# Editing a Nanobody Against a Transglycosylase SLT Domain

The target, from a transglycosylase SLT domain-containing protein: MIEILVGCLFPILLTPDTLTEYRECRETQYMVYSVEQWLPTIQSYFKDEDVVRAAKVIFCESSGRPTVVGQNTDGTNDVGLWQFNDNTWAWLKSKLGIIGERTNPEVATRYAAWLIYNDGWHHWNSSKHCWKGNYDV

The starting binder, a nanobody: QVQLQESGGGLVQAGGSLRLSCAGSGRTSTIYLVAWFRQAPGKEREFVSSINFFLDSTVYRDSVKGRFTIARDNAANAVYLQMNSLKPEDTAVYYCAAGSLRPGERYWGQGTQVTVSS

Residues are numbered sequentially along each chain, not by an antibody scheme. All structures and outcomes here are computed rather than measured, and real binding may differ.

The site combines a helical face with neighboring loops. On the target's helices, Met31, Val32, Leu39, Val52 and Ala55 form a nonpolar patch, bordered by Glu24, Thr28, Gln43 and Lys56. The binder reaches this patch with all three complementarity-determining regions (CDRs), chiefly through Tyr32 in CDR1, Phe54 in CDR2 and Leu101 in CDR3. It also meets the target's Leu9, Phe10 and Tyr135.

## Round 1: Tyr32Arg, Leu33Phe and Leu101Ile

With these edits, predicted binding comes out far weaker than for the starting design. Originally, Tyr32 lies against the target's Thr28, Val32 and Val52, Leu33 against its Leu9 and Phe10, and Leu101 against its Leu39 and Val52. The variant cannot be placed reliably and is dropped. A charge on the nonpolar patch is a plausible cause, though no edit is isolated.

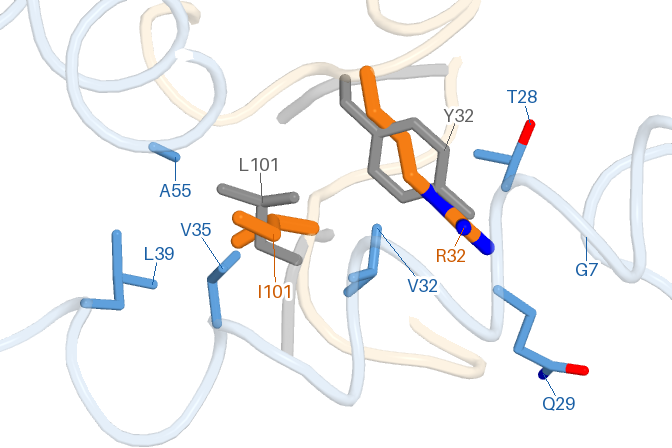
Tyr32Arg and Leu101Ile near target Thr28, Val32 and Leu39, with old side chains gray, new ones orange and target residues blue. Here and below, any dashes link polar atoms that lie close in one sampled model; some don't hold up in repeat predictions, and the text doesn't count them.

## Round 2: Ile51Lys and Arg106Val

For this variant, the modelled strength of binding persists, roughly unchanged. Position 51 in CDR2 exchanges contact with target Tyr135 for a brush with Asn134. In CDR3, Val106 replaces a hydrogen bond to the backbone of target Leu9 with packing against that residue. Binder Thr58 and Trp108 also lose contacts, at no evident net cost. The starting design stays.

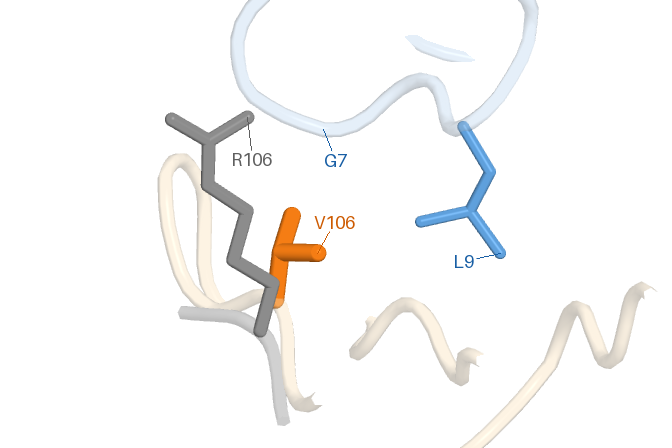
Arg106Val beside target Gly7 and Leu9.

## Round 3: Ser100Tyr and Arg102Phe

Within the binder, these CDR3 edits decrease predicted affinity for the target. Tyr100, like the serine, only grazes target Leu9. Phe102 meets target Leu39 but cannot make arginine's hydrogen bond to Gln43. Binder Ser29 loses its bond to the same glutamine, and Thr30 and Tyr32 shed nonpolar contacts, suggesting a loosened CDR1. Neither edit is kept.

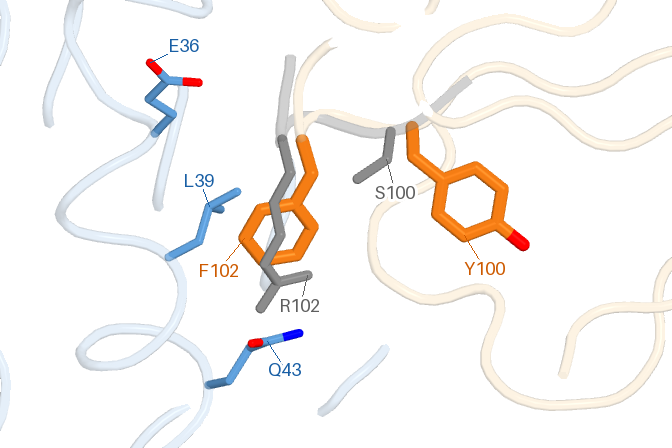
Arg102Phe and Ser100Tyr with target Glu36, Leu39 and Gln43.

## Round 4: Tyr32Ser and Phe54Tyr

With this pair, computed binding comes out far weaker than for the best design so far. Phe54 normally sits among the target's Met31, Ala55 and Lys56. Tyrosine brings a hydroxyl into that largely nonpolar setting, while Ser32 removes the ring covering target Val32 and Val52. Either could explain why no dependable complex emerges, and both are discarded.

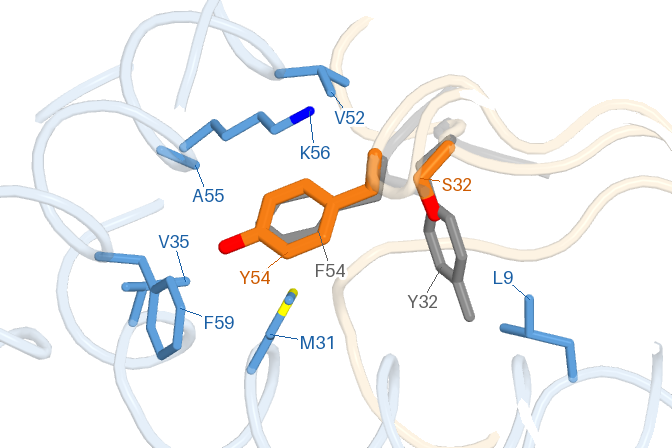
Phe54Tyr and Tyr32Ser among target Met31, Val52, Ala55, Lys56 and Phe59.

## Round 5: Leu33Ile and Leu101Phe

For this variant, the expected strength of binding shrinks sharply. Ile33 touches target Val6 in place of Leu9 and Phe10. Phe101 keeps the target's Leu39 and Val52 and adds Val32. Elsewhere, binder Phe53 leaves target Tyr135, but a hydrogen bond to target Glu24 and a salt bridge to Asp136 appear. These contacts do not explain the loss, and the edits are dropped.

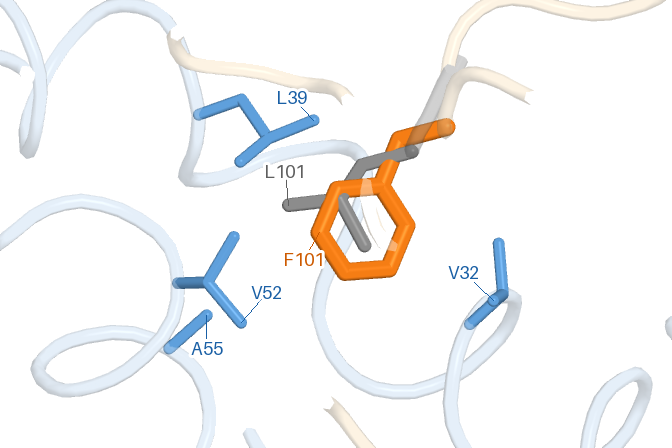
Leu101Phe among target Val32, Leu39, Val52 and Ala55.

## Round 6: Ser57Phe and Gly99Ile

These edits decrease the binder's modelled affinity. Ser57 hydrogen-bonds to target Glu24, whereas Phe57 merely skims Tyr135. Ile99 meets the target's Leu9 and Phe10 more fully than glycine does, but binder Trp108 loses Phe10 and binder Leu55 loses Glu24. The added packing seems not to repay the losses, and neither edit is retained.

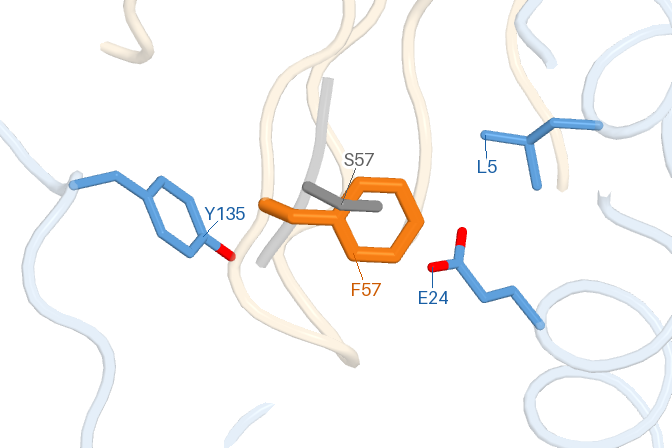
Ser57Phe with target Leu5, Glu24 and Tyr135.

## Round 7: Thr58Glu and Ser100Trp

With these edits, predicted binding comes out much weaker than for the best design so far. Glu58 hydrogen-bonds to target Tyr135, where threonine simply rests against it, and Trp100 engages target Leu9 as faintly as serine does. Binder Arg72 replaces Asp56 against the same tyrosine. Such modest differences leave the large decline unexplained. The pair is set aside.

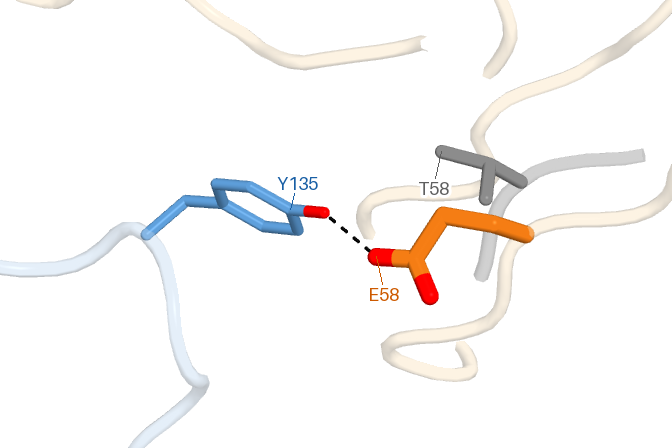
Thr58Glu beside target Tyr135.

## Round 8: Phe54Arg, Asp56Gly and Ala98Leu

For this variant, the computed strength of binding shrinks greatly, and no reliable arrangement is found. Gly56 removes the carboxylate that pairs with target Lys56, while Arg54 puts a positive charge where a ring lay beside that lysine. Leu98 enlarges a residue only marginally in reach of target Phe10. Poor charge matching may contribute, and none of the edits is kept.

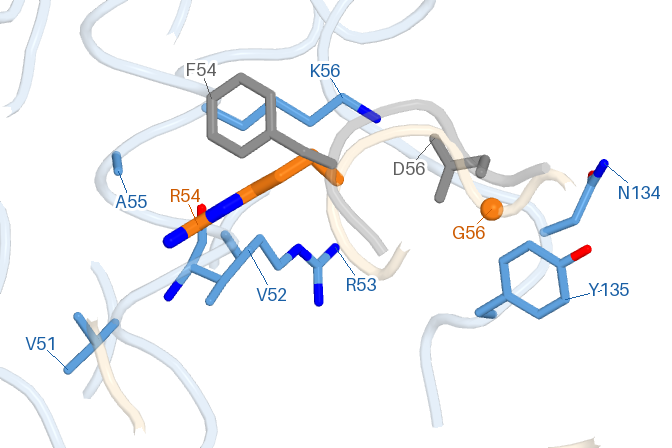
Phe54Arg and Asp56Gly, laid onto the earlier design's pose, near target Ala55, Lys56 and Tyr135.

## Round 9: Phe54Ser and Ser57Gly

Within CDR2, these edits greatly decrease predicted affinity. They remove both the ring that meets the target's Met31, Ala55 and Lys56 and the hydroxyl that bonds to its Glu24. The binder's placement becomes uncertain, perhaps because the loop loses two holds while gaining flexibility. The starting design remains.

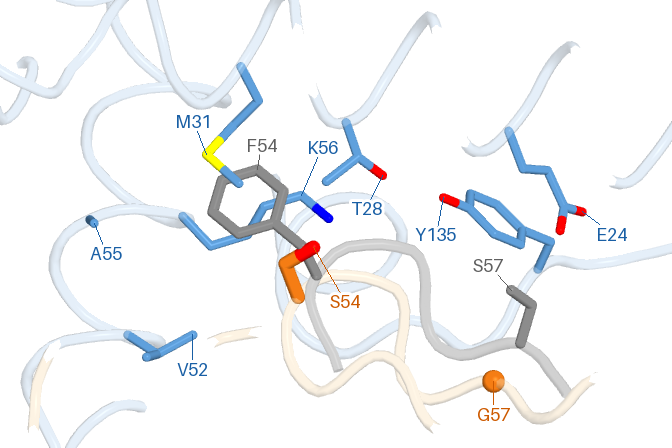
Phe54Ser and Ser57Gly with target Glu24, Met31, Ala55 and Lys56.

## Round 10: Tyr32Lys, Phe53Trp and Leu101Ile

With these edits, modelled binding comes out far weaker than for the best design so far, and the new contacts cannot be assigned with confidence. As in round 1, a cation replaces the ring on target Val32 and Val52, and a β-branched side chain replaces the leucine on target Leu39. Trp53 enlarges a ring that touched target Tyr135. Their effects cannot be separated, and the variant is dropped.

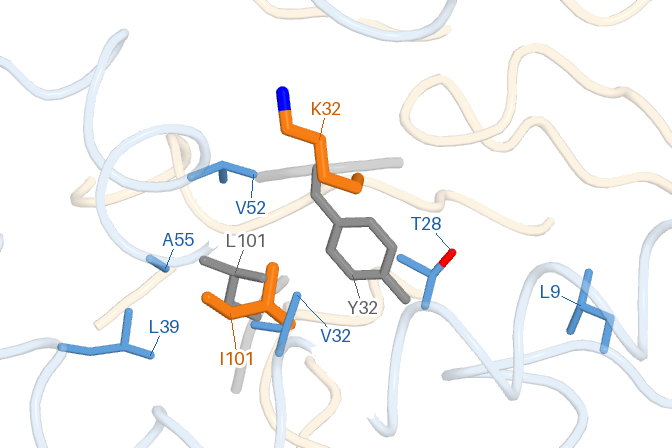
Leu101Ile and Tyr32Lys near target Thr28, Val32, Leu39 and Val52.

## Round 11: Leu33Gly, Phe53Arg and Phe54Pro

For this variant, the expected strength of binding falls steeply, and the binder docks differently. Gly33 keeps only a trace of leucine's contact with target Phe10. Arg53 leaves target Tyr135 and finds no lasting partner, while Pro54 meets that tyrosine instead of the helices. Losing three large hydrophobic side chains probably undermines the original fit. The edits are discarded.

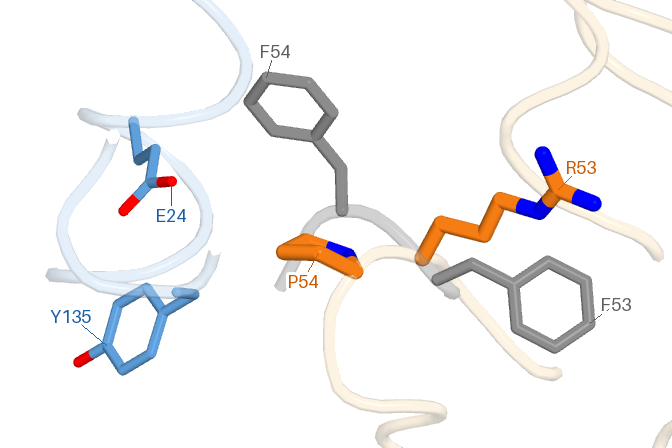
Phe54Pro and Phe53Arg near target Glu24 and Tyr135, with the old binder laid onto the new pose.

## Round 12: Thr58Pro and Gly99Asp

These edits decrease the binder's computed affinity. Pro58 still touches target Tyr135, but Asp99 lacks even glycine's faint contact with target Leu9 and Phe10. The binder shifts, losing the salt bridge from its Asp56 to target Lys56 and contacts made by its Phe37 and Phe53. Proline's restricted backbone or the new charge could be responsible, and neither is kept.

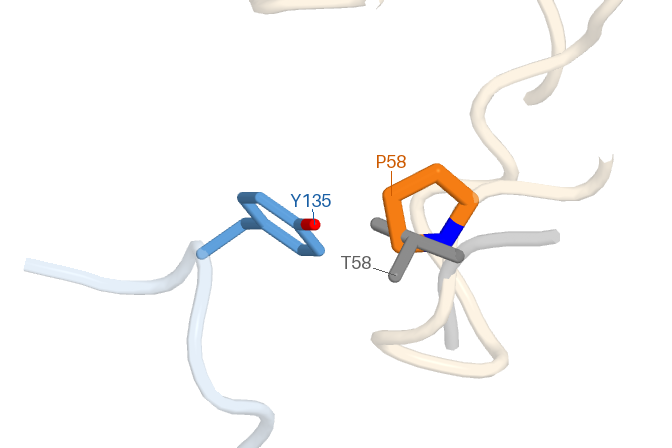
Thr58Pro beside target Tyr135.

## Round 13: Ser29Glu, Asp56Gln and Leu101Phe

With these edits, predicted binding comes out far weaker than for the best design so far, and no trustworthy complex forms. Glu29 replaces a hydrogen-bond partner of target Gln43 with an acid that may repel target Asp48. Gln56 cannot form the salt bridge to target Lys56, and Phe101 may crowd the target's Leu39 and Val52. All three are dropped.

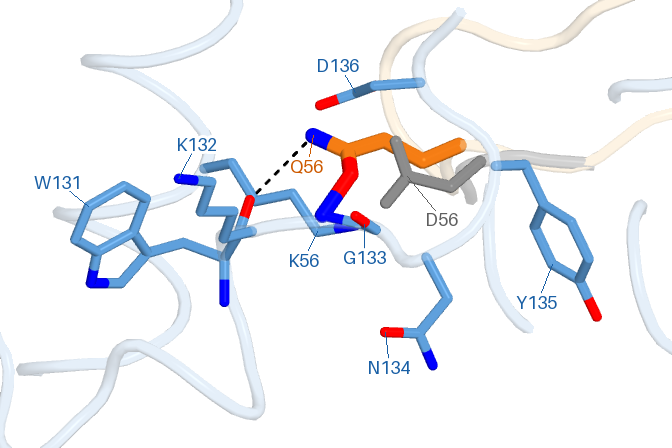
Asp56Gln with target Lys56, Gly133 and Tyr135.

## Round 14: Leu33Met and Phe53Trp

For this variant, the modelled strength of binding grows. Met33 retains the target's Leu9 and Phe10 and also reaches Val6 and Gly7. Trp53 lies against target Val52 rather than Tyr135. A flexible chain and a broader ring appear to improve nonpolar packing, although binder Arg102 loses its bond to target Gln43. Both edits are carried forward, so the decline in round 10 did not rule out Trp53.

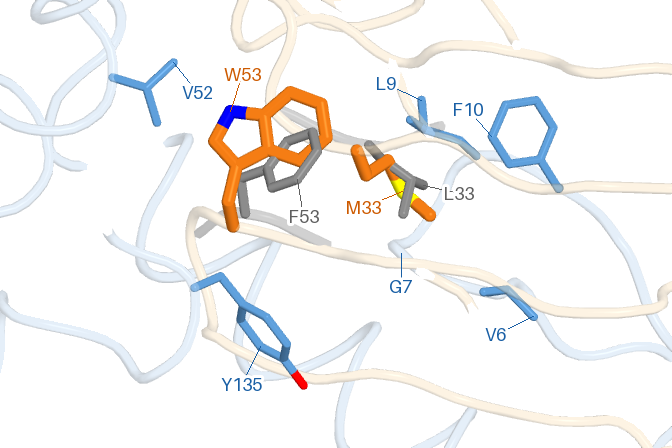
Leu33Met and Phe53Trp with target Val6, Gly7, Leu9, Phe10, Val52 and Tyr135.

## Round 15: Ser100Arg and Pro103Arg

Within the updated binder, these edits greatly decrease predicted affinity. Position 100 still only brushes target Leu9. Arg103 lies against target Tyr33, giving up proline's contact with Glu36 rather than forming a salt bridge, and binder Tyr32 loses target Val52. Two more cations around binder Arg102 may unsettle CDR3. Neither is retained.

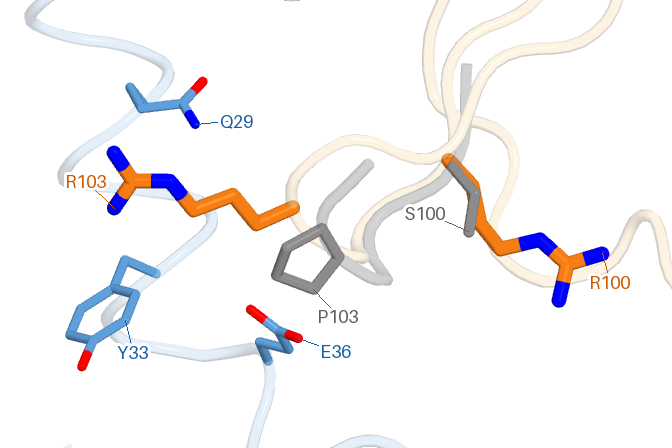
Pro103Arg and Ser100Arg near target Gln29, Tyr33 and Glu36.

## Round 16: Thr30Ser, Leu55Val and Val59Ile

With these edits, computed binding comes out stronger than for the best design so far. Ser30 preserves the contact with target Leu39. Val55 keeps the target's Glu24, Thr28 and Met31 but releases Glu27, while the longer Ile59 reaches Glu24 as well as Glu21. Binder Phe47 also meets target Glu21, as CDR1 gives up contacts near target Gly7. The binder may be seating better on the helix, and all three edits are carried forward.

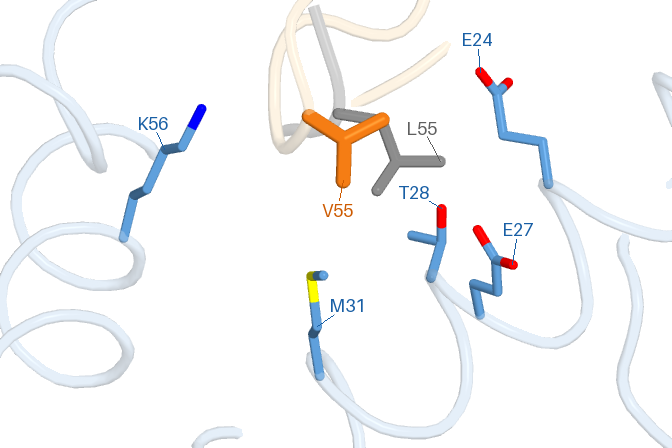
Leu55Val among target Glu24, Glu27, Thr28 and Met31.

## Round 17: Gly99Thr and Pro103Ile

For this variant, the predicted strength of binding grows. Ile103 keeps proline's contacts with the target's Tyr33 and Glu36 and adds Glu3, Ile4, Gln29 and Val32. Its backbone also hydrogen-bonds to Glu36, plausibly through the amide hydrogen that proline lacks. Position 99 grazes target Gln29 instead of Leu9, and binder Met33 and Phe37 leave the target's Leu9 and Phe10 for Glu21. The contacts point to Ile103, but the edits are tested only together. Both are kept.

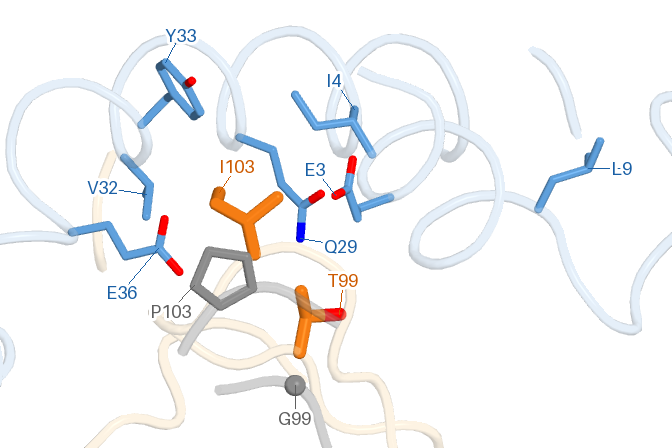
Pro103Ile and Gly99Thr with target Glu3, Ile4, Gln29, Val32, Tyr33 and Glu36.

## Round 18: Met33Val and Val55Tyr

These edits greatly decrease the binder's expected affinity. Met33 now lies along the target's Glu21 and Glu24, whereas the shorter Val33 has no stable partner. Tyr55 keeps target Met31 and adds Glu24, but binder Phe37 loses target Glu21 and binder Leu101 loses target Ala55. Lost reach, added bulk or both may disturb the fit. The pair is dropped.

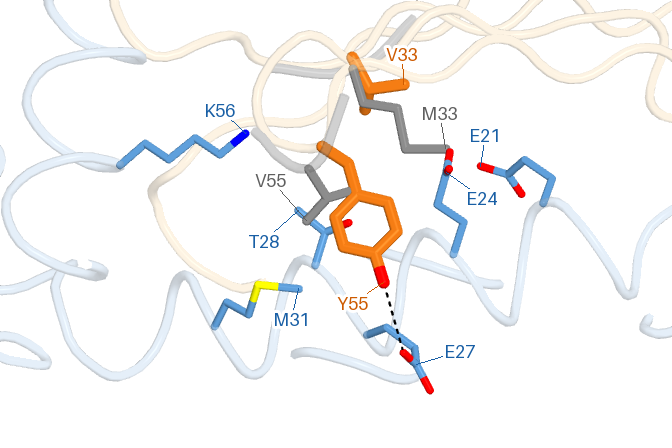
Val55Tyr and Met33Val near target Glu21, Glu24 and Met31.

## The resulting design

The best design overall comes from round 17 and is predicted to bind far more strongly than the start, with a confidently modelled interface. It carries Thr30Ser, Leu33Met, Phe53Trp, Leu55Val, Val59Ile, Gly99Thr and Pro103Ile.

Its sequence: QVQLQESGGGLVQAGGSLRLSCAGSGRTSSIYMVAWFRQAPGKEREFVSSINWFVDSTIYRDSVKGRFTIARDNAANAVYLQMNSLKPEDTAVYYCAATSLRIGERYWGQGTQVTVSS

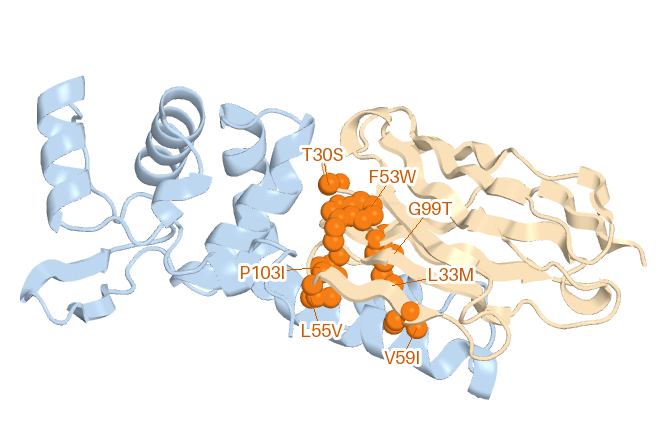
The final complex, with the target pale blue, the binder pale orange and side chains that differ from the start as orange spheres.

## What this target wants from a binder

The predictions favor a hydrophobic center made of binder Tyr32, Phe54 and Leu101, covering the target's Val32, Leu39, Val52 and Ala55. Every variant that alters one of these three fares far worse, even with a conservative replacement, although each also carries other edits. The favored design extends this center with an aromatic Trp53 on target Val52 and an aliphatic Ile103, whose backbone bonds to target Glu36. It also has a long, flexible Met33, a compact Val55 and a nonpolar Ile59 along the target helix that bears Glu21, Glu24 and Met31.

Around that center, the models favor matched polar partners. Binder Ser29 bonds to target Gln43, and binder Asn52 and Ser57 to target Glu24. The binder's Asp56, Arg61 and Arg106 form salt bridges with the target's Lys56, Asp17 and Glu21, respectively. The framework adds aromatic packing through Phe37, Phe47 and Trp108.

As far as grouped edits can show, the predictions disfavor charged or small residues in the center, loss of the polar groups at binder positions 56 and 57, and large side chains at position 100, which gain no real contact. Extra contacts alone do not ensure better predicted binding: the improving variants all leave the central side chains in place and adjust the fit around them.